# Editing a nanobody against a plasmid stabilization protein

The target is a plasmid stabilization protein from Sphingobacteriaceae.

Target sequence: MDYGLYFLDEVKSDIREAKDLYKTQKPGLEKRFAQEIKKSILKLQNHPKSYEIRYKNIRSVFTEVFPYAIHFFIDDKLKQVVIIAILHQSRNQNINQDR

Starting nanobody, numbered sequentially along the chain: QVQLQESGGGLVQAGGSLRLSCTASGRISSNYETGWFRQAPGKDREFVAAIDWFEVFIDNAGSVKGRFTISRDNAKNTVYLQMNSLKPEDTAVYYCAAGDLGAGYTVDSVLYWGQGTQVTVSS

The two are predicted to dock like this:
Amino acid sequence: MDYGLYFLDEVKSDIREAKDLYKTQKPGLEKRFAQEIKKSILKLQNHPKSYEIRYKNIRSVFTEVFPYAIHFFIDDKLKQVVIIAILHQSRNQNINQDR
Amino acid sequence: QVQLQESGGGLVQAGGSLRLSCTASGRISSNYETGWFRQAPGKDREFVAAIDWFEVFIDNAGSVKGRFTISRDNAKNTVYLQMNSLKPEDTAVYYCAAGDLGAGYTVDSVLYWGQGTQVTVSS
């Protein structure tokens, strides 16, 4: 009963920017970031409707180790979780207006 | 039943380039990563690079970072490894691999292996 995944192109840039930031801080940290984000995204495929709606139909899940949030909505017709942004918590307010 | 078929191996001088291709026959789950391992004579098989179906999660071994680039074309069911600035120590059999590699890039996480293609880098 798993939902499919779809990523907006901007998410690739979001991940790249975060990985670059963490690699500059400490080599290897960017790999931990990527692993934690991937794990969180895969969890969304199970019961994605259990995550709280923050604005309109957009839901968010916050990662535990890194101060980032994954923003998504559910396309029930295609049974997909649509990932629209992965942003540092300080940038979360703009997602609903820009994407 | 999935089969992975590599191509593009061969003999090349140090400093040269090769592009490996891996084409899958059949369905591989979109939750799996596809990538490359290599095995030099007398050594264990080691991770080289991996890319997920969505091209969102891409990783390279430190020894090849900056020189090797992994990419994919999902319409052709094919993953590529562009190898630049090749060194004699890159000499190995290169294996295409697919599986749930995100738990770690270990041989045990691989579900499907290709037959391998020889890459030989001469000085």
């Amino acid at each position: 009963m798993d939902y499919g995944l779809y990523f907006l192109d901007e998410v690739k840039s979001d991940i790249r920017e975060a990985k670059d930031l963490y690699k500059t801080q400490k080599p290897g940290l960017e790999k931990r970031f990527a692993q934690e984000i991937k794990k969180s995204i895969l969890k969304l495929q199970n019961h994605p409707k259990s995550y709280e709606i923050r604005y309109k139909n957009i839901r968010s899940v916050f990662t535990e180790v890194f101060p980032y949030a994954i923003h998504f909505f559910i396309d029930d017709k295609l049974k997909q979780v649509v990932i629209i942004a992965i942003l540092h918590q300080s940038r979360n307010q703009n997602i609903n207006q820009d994407r | 039943q999935v089969q992975l078929q590599e191509s593009g191996g061969g003999l090349v001088q140090a400093g040269g380039s090769l592009r490996l291709s891996c084409t899958a026959s059949g369905r591989i789950s979109s939750n799996y990563e596809t990538g490359w391992f290599r095995q030099a004579p007398g050594k264990d098989r080691e991770f080289v690079a991996a890319i997920d179906w969505f091209e969102v999660f891409i990783d390279n071994a430190g020894s090849v970072k900056g020189r090797f680039t992994i990419s994919r074309d999902n319409a052709k069911n094919t993953v590529y490894l562009q190898m630049n600035s090749l060194k004699p120590e890159d000499t190995a059999v290169y294996y295409c691999a697919a599986g749930d590699l995100g738990a770690g890039y270990t041989v045990d996480s691989v579900l499907y292996w290709g037959q391998g293609t020889q890459v030989t880098v001469s000085s």

All structures and binding outcomes described here come from computation, not from measurement.

## Mutant 1: F54S

Binder Phe54, in CDR2, rests against Leu5 and Phe7 on a target strand, and F54S exchanges its ring for a small polar group. Predicted binding is greatly reduced, so the starting design remains the incumbent. The mutant has no reliable bound arrangement, probably because serine cannot cover these hydrophobic residues.

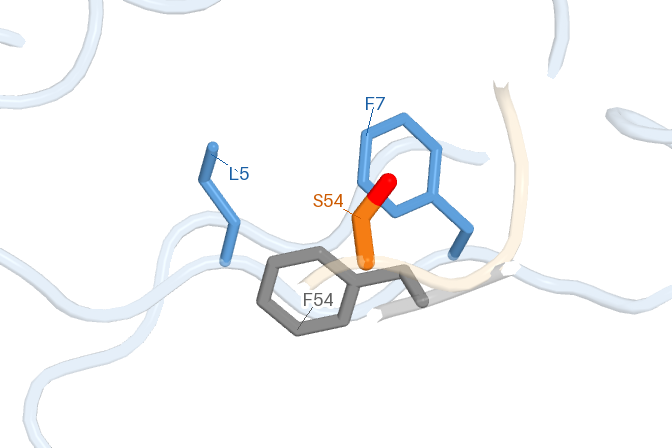
F54S beside target Leu5 and Phe7, with the old side chain gray, the new one orange and target residues blue. These views use one predicted model apiece and draw its polar contacts as dashes; the text counts only contacts that most of the models share.

## Mutant 2: S30D, V56I, G99I

Binder Val56 in CDR2 touches target Phe7 and Lys12, whereas Ser30 in CDR1 and Gly99 in CDR3 make no consistent contact. The mutant ranks far higher and becomes the incumbent.

The larger Ile56 also reaches target Val11, Asp30 grazes target Leu5, and Ile99 finds no lasting partner. Binder Phe54 adds target Tyr6, and binder Leu101 and Tyr105 engage target Lys38, although binder Phe57 loses target Ile15. Fuller packing and a repositioned CDR3 may both contribute, but no single edit can be credited.

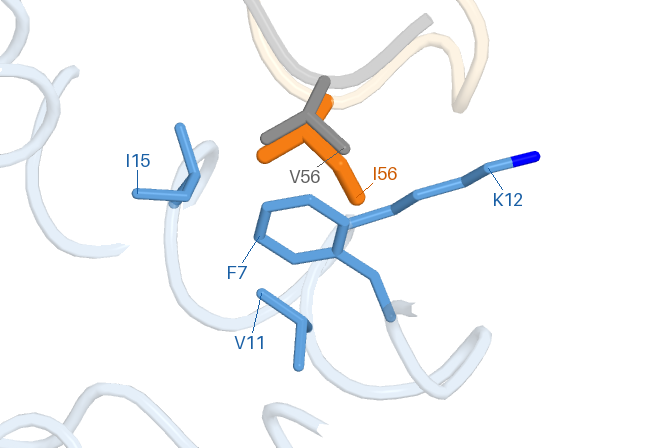
V56I with target Phe7, Val11, Lys12 and Ile15.

## Mutant 3: F54I, F57Q

Two CDR2 rings are replaced: Phe54 covers target Leu5, Tyr6 and Phe7, while Phe57 lies against Ile37, Lys38 and Ile41 on a target helix. Together the edits are expected to hurt severely, and no dependable complex emerges. Isoleucine lacks a broad flat face, and polar glutamine probably suits the helix's isoleucines poorly.

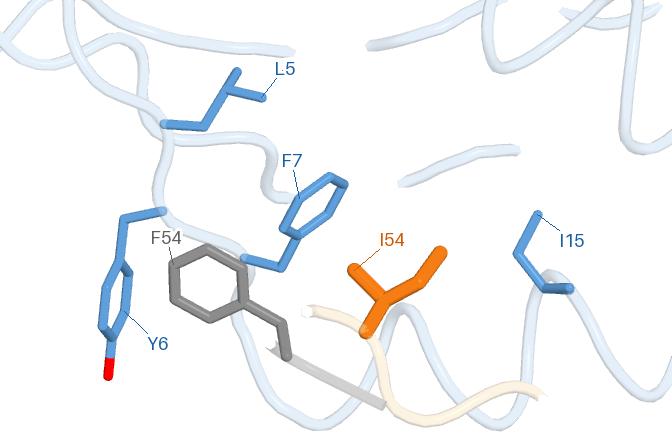
F54I overlaid on the incumbent's pose, with target Leu5, Tyr6, Phe7 and Ile15.

## Mutant 4: F57M, Y105E

Binder Phe57 sits on the target helix around Lys38, and Tyr105 in CDR3 hydrogen-bonds to that lysine. This pair ranks far below the incumbent, with its placement unresolved. Flexible methionine may be a poor substitute for a rigid ring, and any attraction between glutamate and lysine appears insufficient to rescue the pair.

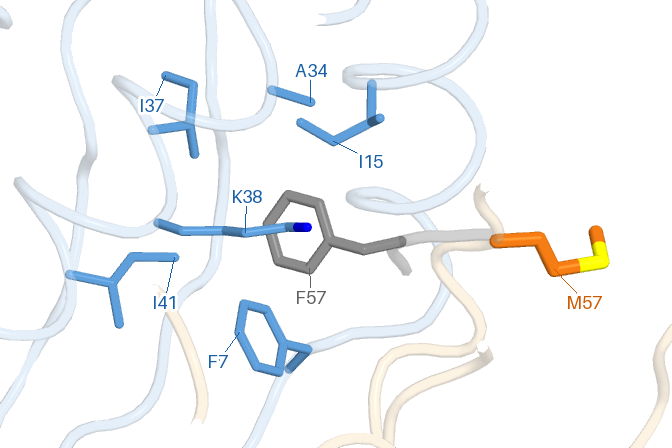
F57M overlaid on the incumbent's pose, with target Phe7, Ile15, Ala34, Ile37, Lys38 and Ile41.

## Mutant 5: I56L, F57W

Both edits keep hydrophobic character. Binder Ile56 contacts target Phe7, Val11 and Lys12, next to binder Phe57 on the target helix. Predicted binding falls sharply, and the nanobody cannot be placed with confidence. Shape probably matters here, since leucine branches differently and tryptophan needs more room.

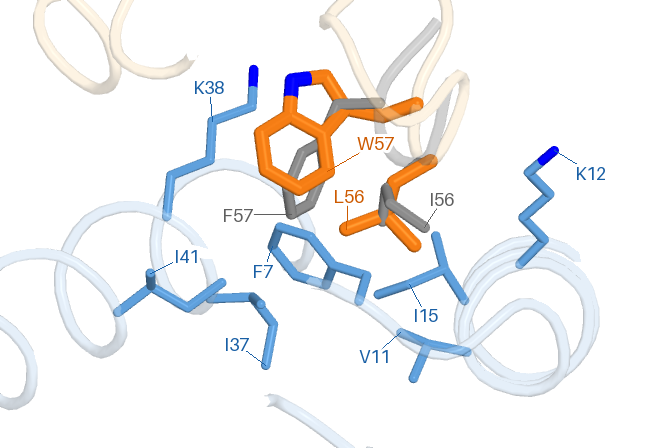
I56L and F57W overlaid on the incumbent's pose, with target Phe7, Val11, Lys12, Ile15, Ile37, Lys38 and Ile41.

## Mutant 6: D30F, F54W, G102N

Binder Asp30 grazes target Leu5, binder Phe54 covers the target strand, and Gly102 in CDR3 makes a backbone hydrogen bond to target Gln35. The combination ranks much lower.

Trp54 keeps target Leu5 and Phe7 and hydrogen-bonds to the Leu5 backbone, but loses Tyr6. Phe30 has no stable contact, and Asn102 meets target Leu42 instead of Gln35. Binder Ile56 also loses target Val11, and binder Asp59 its salt bridge to target Lys31, suggesting that the added bulk shifts the interface.

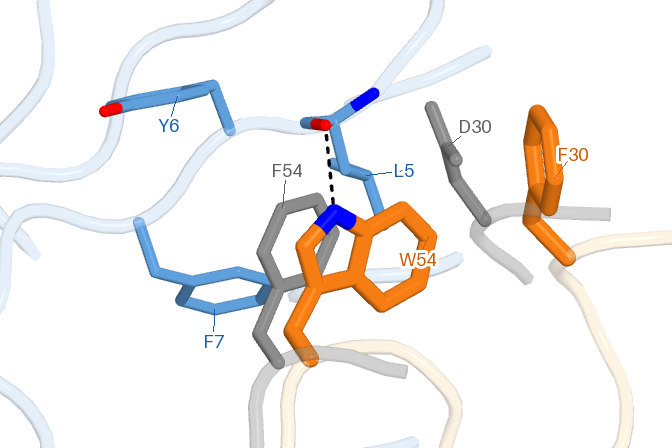
F54W and D30F with target Leu5, Tyr6 and Phe7.

## Mutant 7: F54L, E55D, Y105L

Binder Phe54 lies on the target strand, its neighbor Glu55 brushes target Lys12, and binder Tyr105 hydrogen-bonds to target Lys38. Predicted binding is strongly reduced, with no convincing bound structure. Leucine supplies neither an aromatic face nor a hydroxyl, and either loss could matter, as could the shorter reach of aspartate.

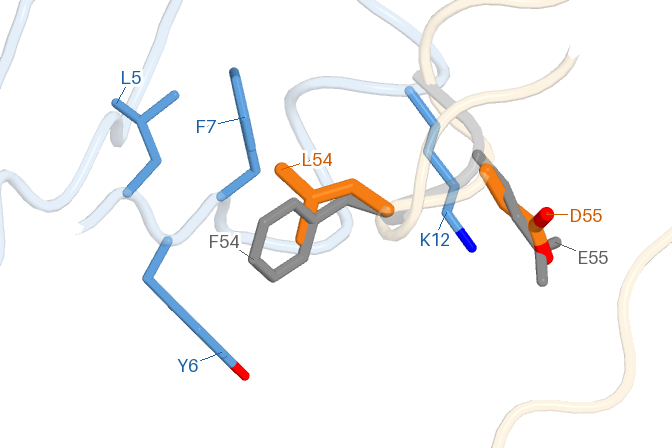
F54L and E55D overlaid on the incumbent's pose, with target Leu5, Tyr6, Phe7 and Lys12.

## Mutant 8: G104Q

This edit adds a side chain to Gly104 in CDR3, which only skims target Gln35. It is expected to hurt. Gln104 makes no persistent contact, and the salt bridge from binder Asp59 to target Lys31 disappears. In this background, glutamine may alter the loop enough to disturb contacts elsewhere.

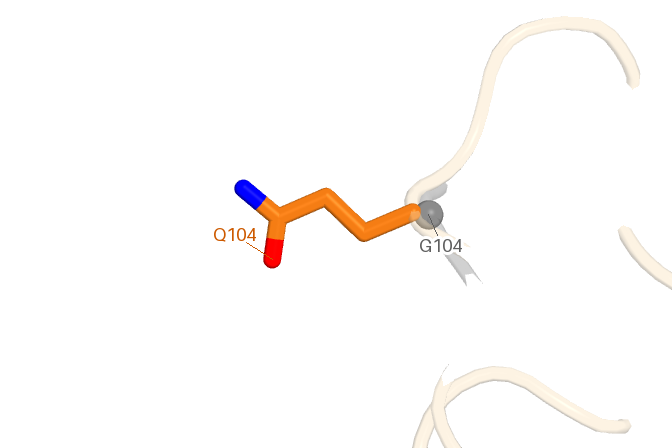
G104Q with the incumbent overlaid on the mutant's pose and no target residue close enough to draw.

## Mutant 9: F54M, F57Q, G104Q

Binder Phe54 and Phe57 cover the target strand and helix respectively, while binder Gly104 lightly touches target Gln35. The mutant ranks far lower and has no well-defined position on the target. As in mutant 3, losing both rings is a plausible cause, though the third edit may contribute.

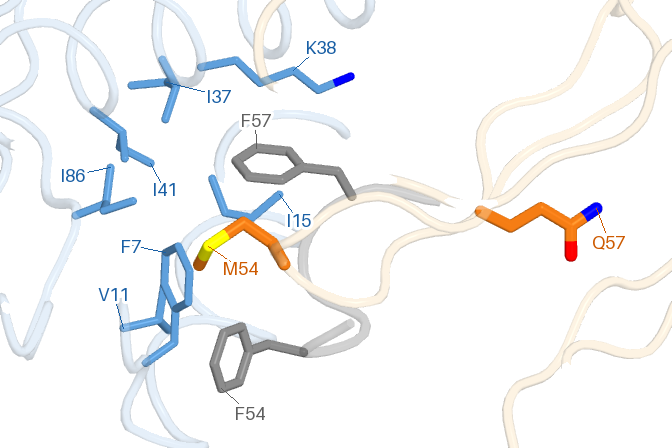
F54M and F57Q overlaid on the incumbent's pose, with target Phe7, Val11, Ile15, Ile37, Lys38, Ile41 and Ile86.

## Mutant 10: W53K

Binder Trp53, in CDR2, has no consistent target contact, and W53K makes it flexible and positively charged. Predicted binding is improved, and the edit joins the incumbent.

Lys53 has no steady partner either, but binder Asp30 now settles against target Leu5 and binder Phe57 regains target Ile15. The benefit seems indirect: removing a bulky ring may let nearby residues sit closer.

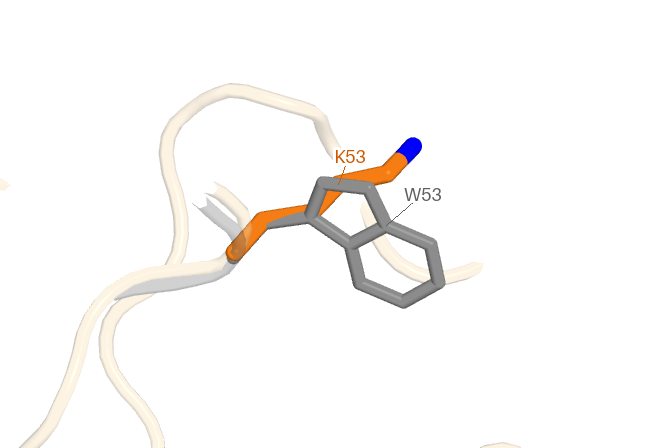
W53K, with no target residue near enough to show.

## Mutant 11: I58L, L101A

Ile58 in CDR2 makes a backbone hydrogen bond to target Lys19, and Leu101 in CDR3 leans on target Lys38. A large drop in predicted binding follows.

Leu58 now only brushes target Lys19, and Ala101 only grazes target Leu42. Binder Asp30 loses its packing and hydrogen bond with target Leu5, and binder Asn31 its hydrogen bond to target Gln45. New contacts from binder Glu33 to target Lys38 and binder Phe57 to target Ala34 do not compensate. Alanine may be too short to cover the hydrocarbon stem of target Lys38, although I58L could share responsibility.

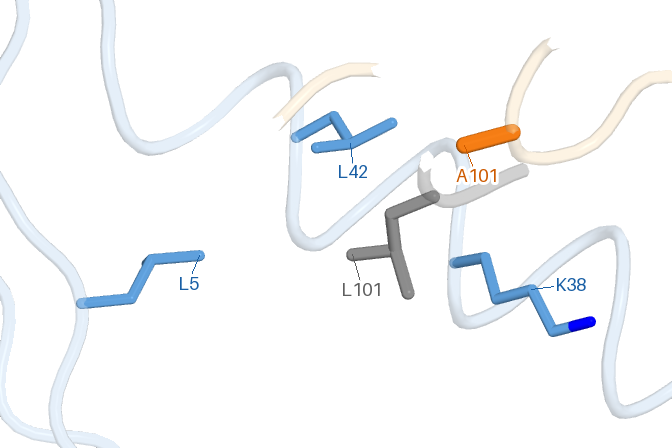
L101A with target Leu5, Lys38 and Leu42.

## Mutant 12: D59V, L101V

In the incumbent, Asp59 in CDR2 makes marginal contact with target Lys31, and binder Leu101 rests on target Lys38. The double valine mutant ranks much lower and yields no trustworthy complex. Removing a negative charge near one lysine and shortening the side chain against another may both be costly.

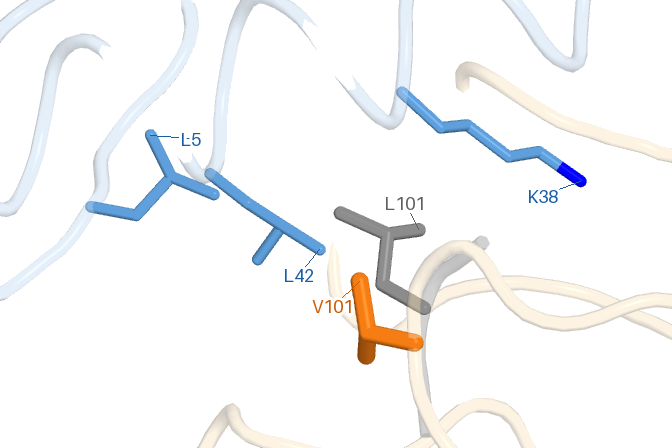
L101V overlaid on the incumbent's pose, with target Leu5, Lys38 and Leu42.

## Mutant 13: S109N

Ser109 in CDR3 has no regular contact with the target. Predicted binding is essentially unchanged, and the incumbent keeps serine. Asn109 also stays unengaged, which probably explains why this exchange of polar residues matters so little.

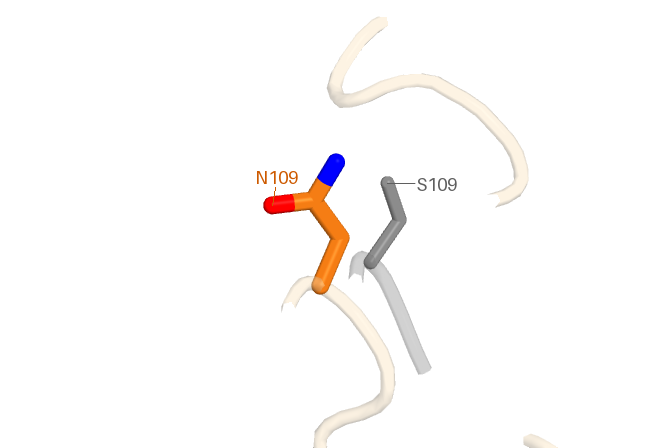
S109N, with no target residue within drawing range.

## Mutant 14: L111D

L111D puts a charge at Leu111, a CDR3 residue without a lasting target contact. The mutant ranks lower. Asp111 gains no partner, while binder Glu55 loses a salt bridge to target Lys12 and binder Phe57 loses target Ile15. The leucine may support the nanobody's own loop structure, but its target contacts do not explain the result.

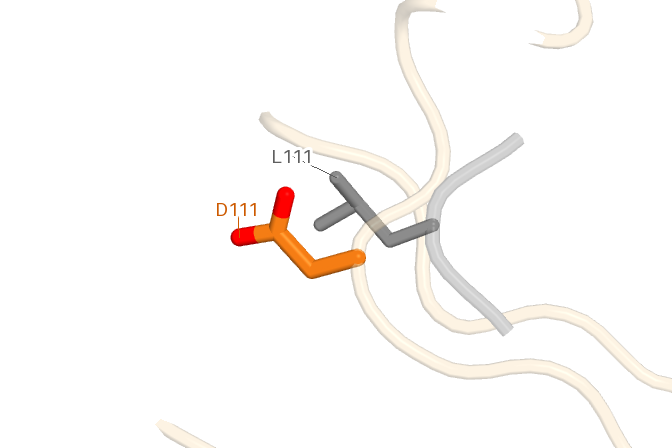
L111D, with no target residue close enough to appear.

## Mutant 15: I56Y, F57W, D59I

Binder Ile56 and Phe57 together span target Phe7, Val11, Lys12, Ile15, Ile37, Lys38 and Ile41, while binder Asp59 skims target Lys31. These edits are expected to hurt greatly, and the bound arrangement becomes uncertain. Two enlarged side chains probably crowd the hydrophobic patch, and the lost charge may add to the cost.

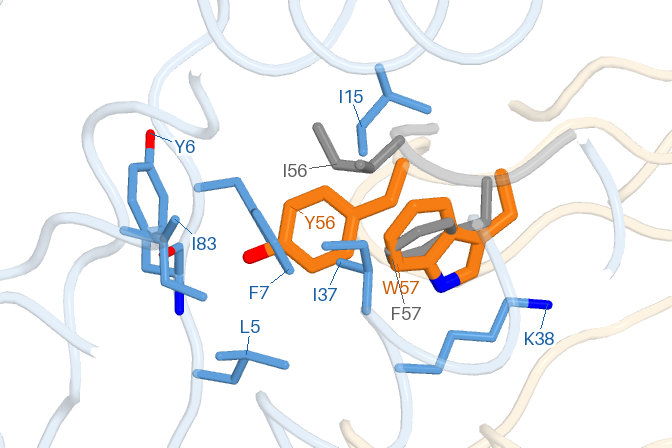
F57W and I56Y overlaid on the incumbent's pose, with target Leu5, Tyr6, Phe7, Ile15, Ile37, Lys38 and Ile83.

## Mutant 16: N31Y, L101R, G102Y

Asn31 in CDR1 hydrogen-bonds to target Gln45, binder Leu101 lies along target Lys38, and binder Gly102 makes a backbone hydrogen bond to target Gln35. Predicted binding is reduced.

Tyr102 contacts target Lys38 and Leu42 and hydrogen-bonds to Gln45, but binder Tyr31 and Arg101 scarcely reach the old partners. Binder Ile56 and Phe57 both lose target Ile15, and binder Asp30 loses its packing against target Leu5. The new contacts seem not to repay these losses, and arginine may be repelled by target Lys38.

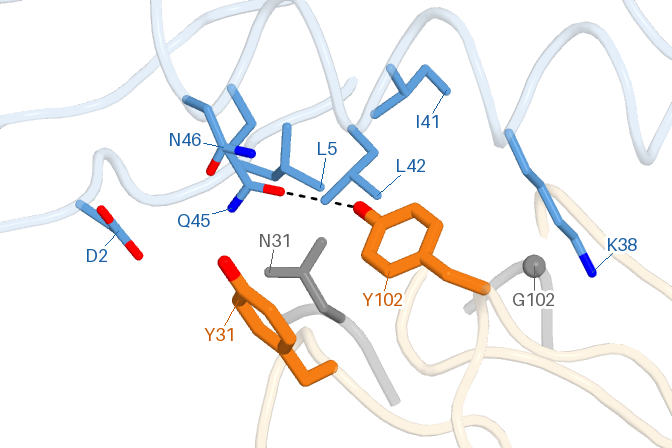
G102Y and N31Y with target Asp2, Leu5, Lys38, Ile41, Leu42, Gln45 and Asn46.

## Mutant 17: Y32L, G104Q

Tyr32 in CDR1 has no stable target contact, and binder Gly104 just reaches target Gln35. The mutant ranks higher and becomes the incumbent.

Leu32 remains unengaged, Gln104 only grazes target Gln35, and binder Phe57 loses target Ile15, so the contacts do not explain the gain. Because G104Q alone ranks lower in mutant 8, the benefit may come from Y32L or depend on the combination, which now includes W53K.

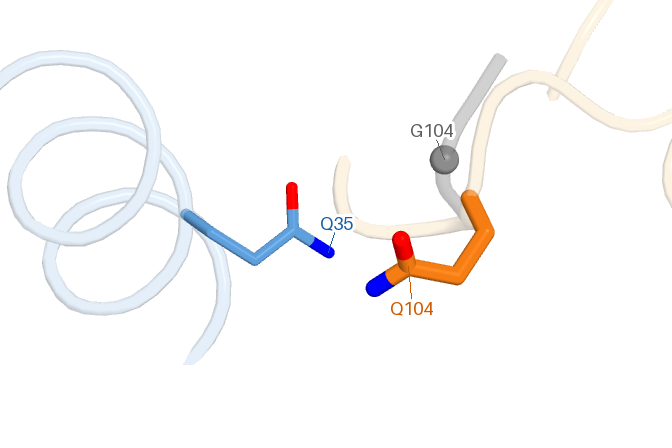
G104Q with target Gln35.

## The final design

Mutant 17 is the best design overall and ranks far above the start. It carries S30D, Y32L, W53K, V56I, G99I and G104Q, and its interface is modelled with confidence.

Final sequence: QVQLQESGGGLVQAGGSLRLSCTASGRISDNLETGWFRQAPGKDREFVAAIDKFEIFIDNAGSVKGRFTISRDNAKNTVYLQMNSLKPEDTAVYYCAAIDLGAQYTVDSVLYWGQGTQVTVSS

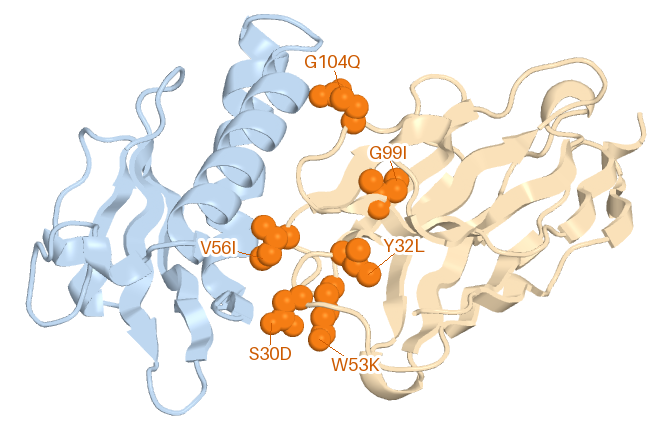
The whole final complex, with the target pale blue, the binder pale orange and side chains that differ from the start as orange spheres.

## What this target wants from a binder

The predictions favor a closely fitted hydrophobic center in CDR2. Binder Phe54 covers target Leu5, Tyr6 and Phe7; binder Ile56 fits against target Phe7, Val11, Lys12 and Ile15; and binder Phe57 meets target Ile37, Lys38 and Ile41. Every mutant replacing either phenylalanine ranks far lower, even with tryptophan, although only F54S tests one alone.

Around this center, the favored design pairs acids with lysines: binder Glu33, Glu55 and Asp59 form salt bridges to target Lys38, Lys12 and Lys31 respectively. Target Lys38 also receives nonpolar contact from binder Leu101 and a hydrogen bond from binder Tyr105. The short polar Asp30 and Asn31 of CDR1 hydrogen-bond to the target's Leu5 backbone and Gln45, and binder Ile58, Asn60 and Gly102 add backbone hydrogen bonds.

The predictions argue against polar or oversized residues in the center, combinations that shorten or charge binder position 101, and aspartate at binder position 111. They favor keeping the central contacts while varying nearby binder residues that lack steady contacts, such as positions 53 and 32, and judging each edit in the sequence that will carry it.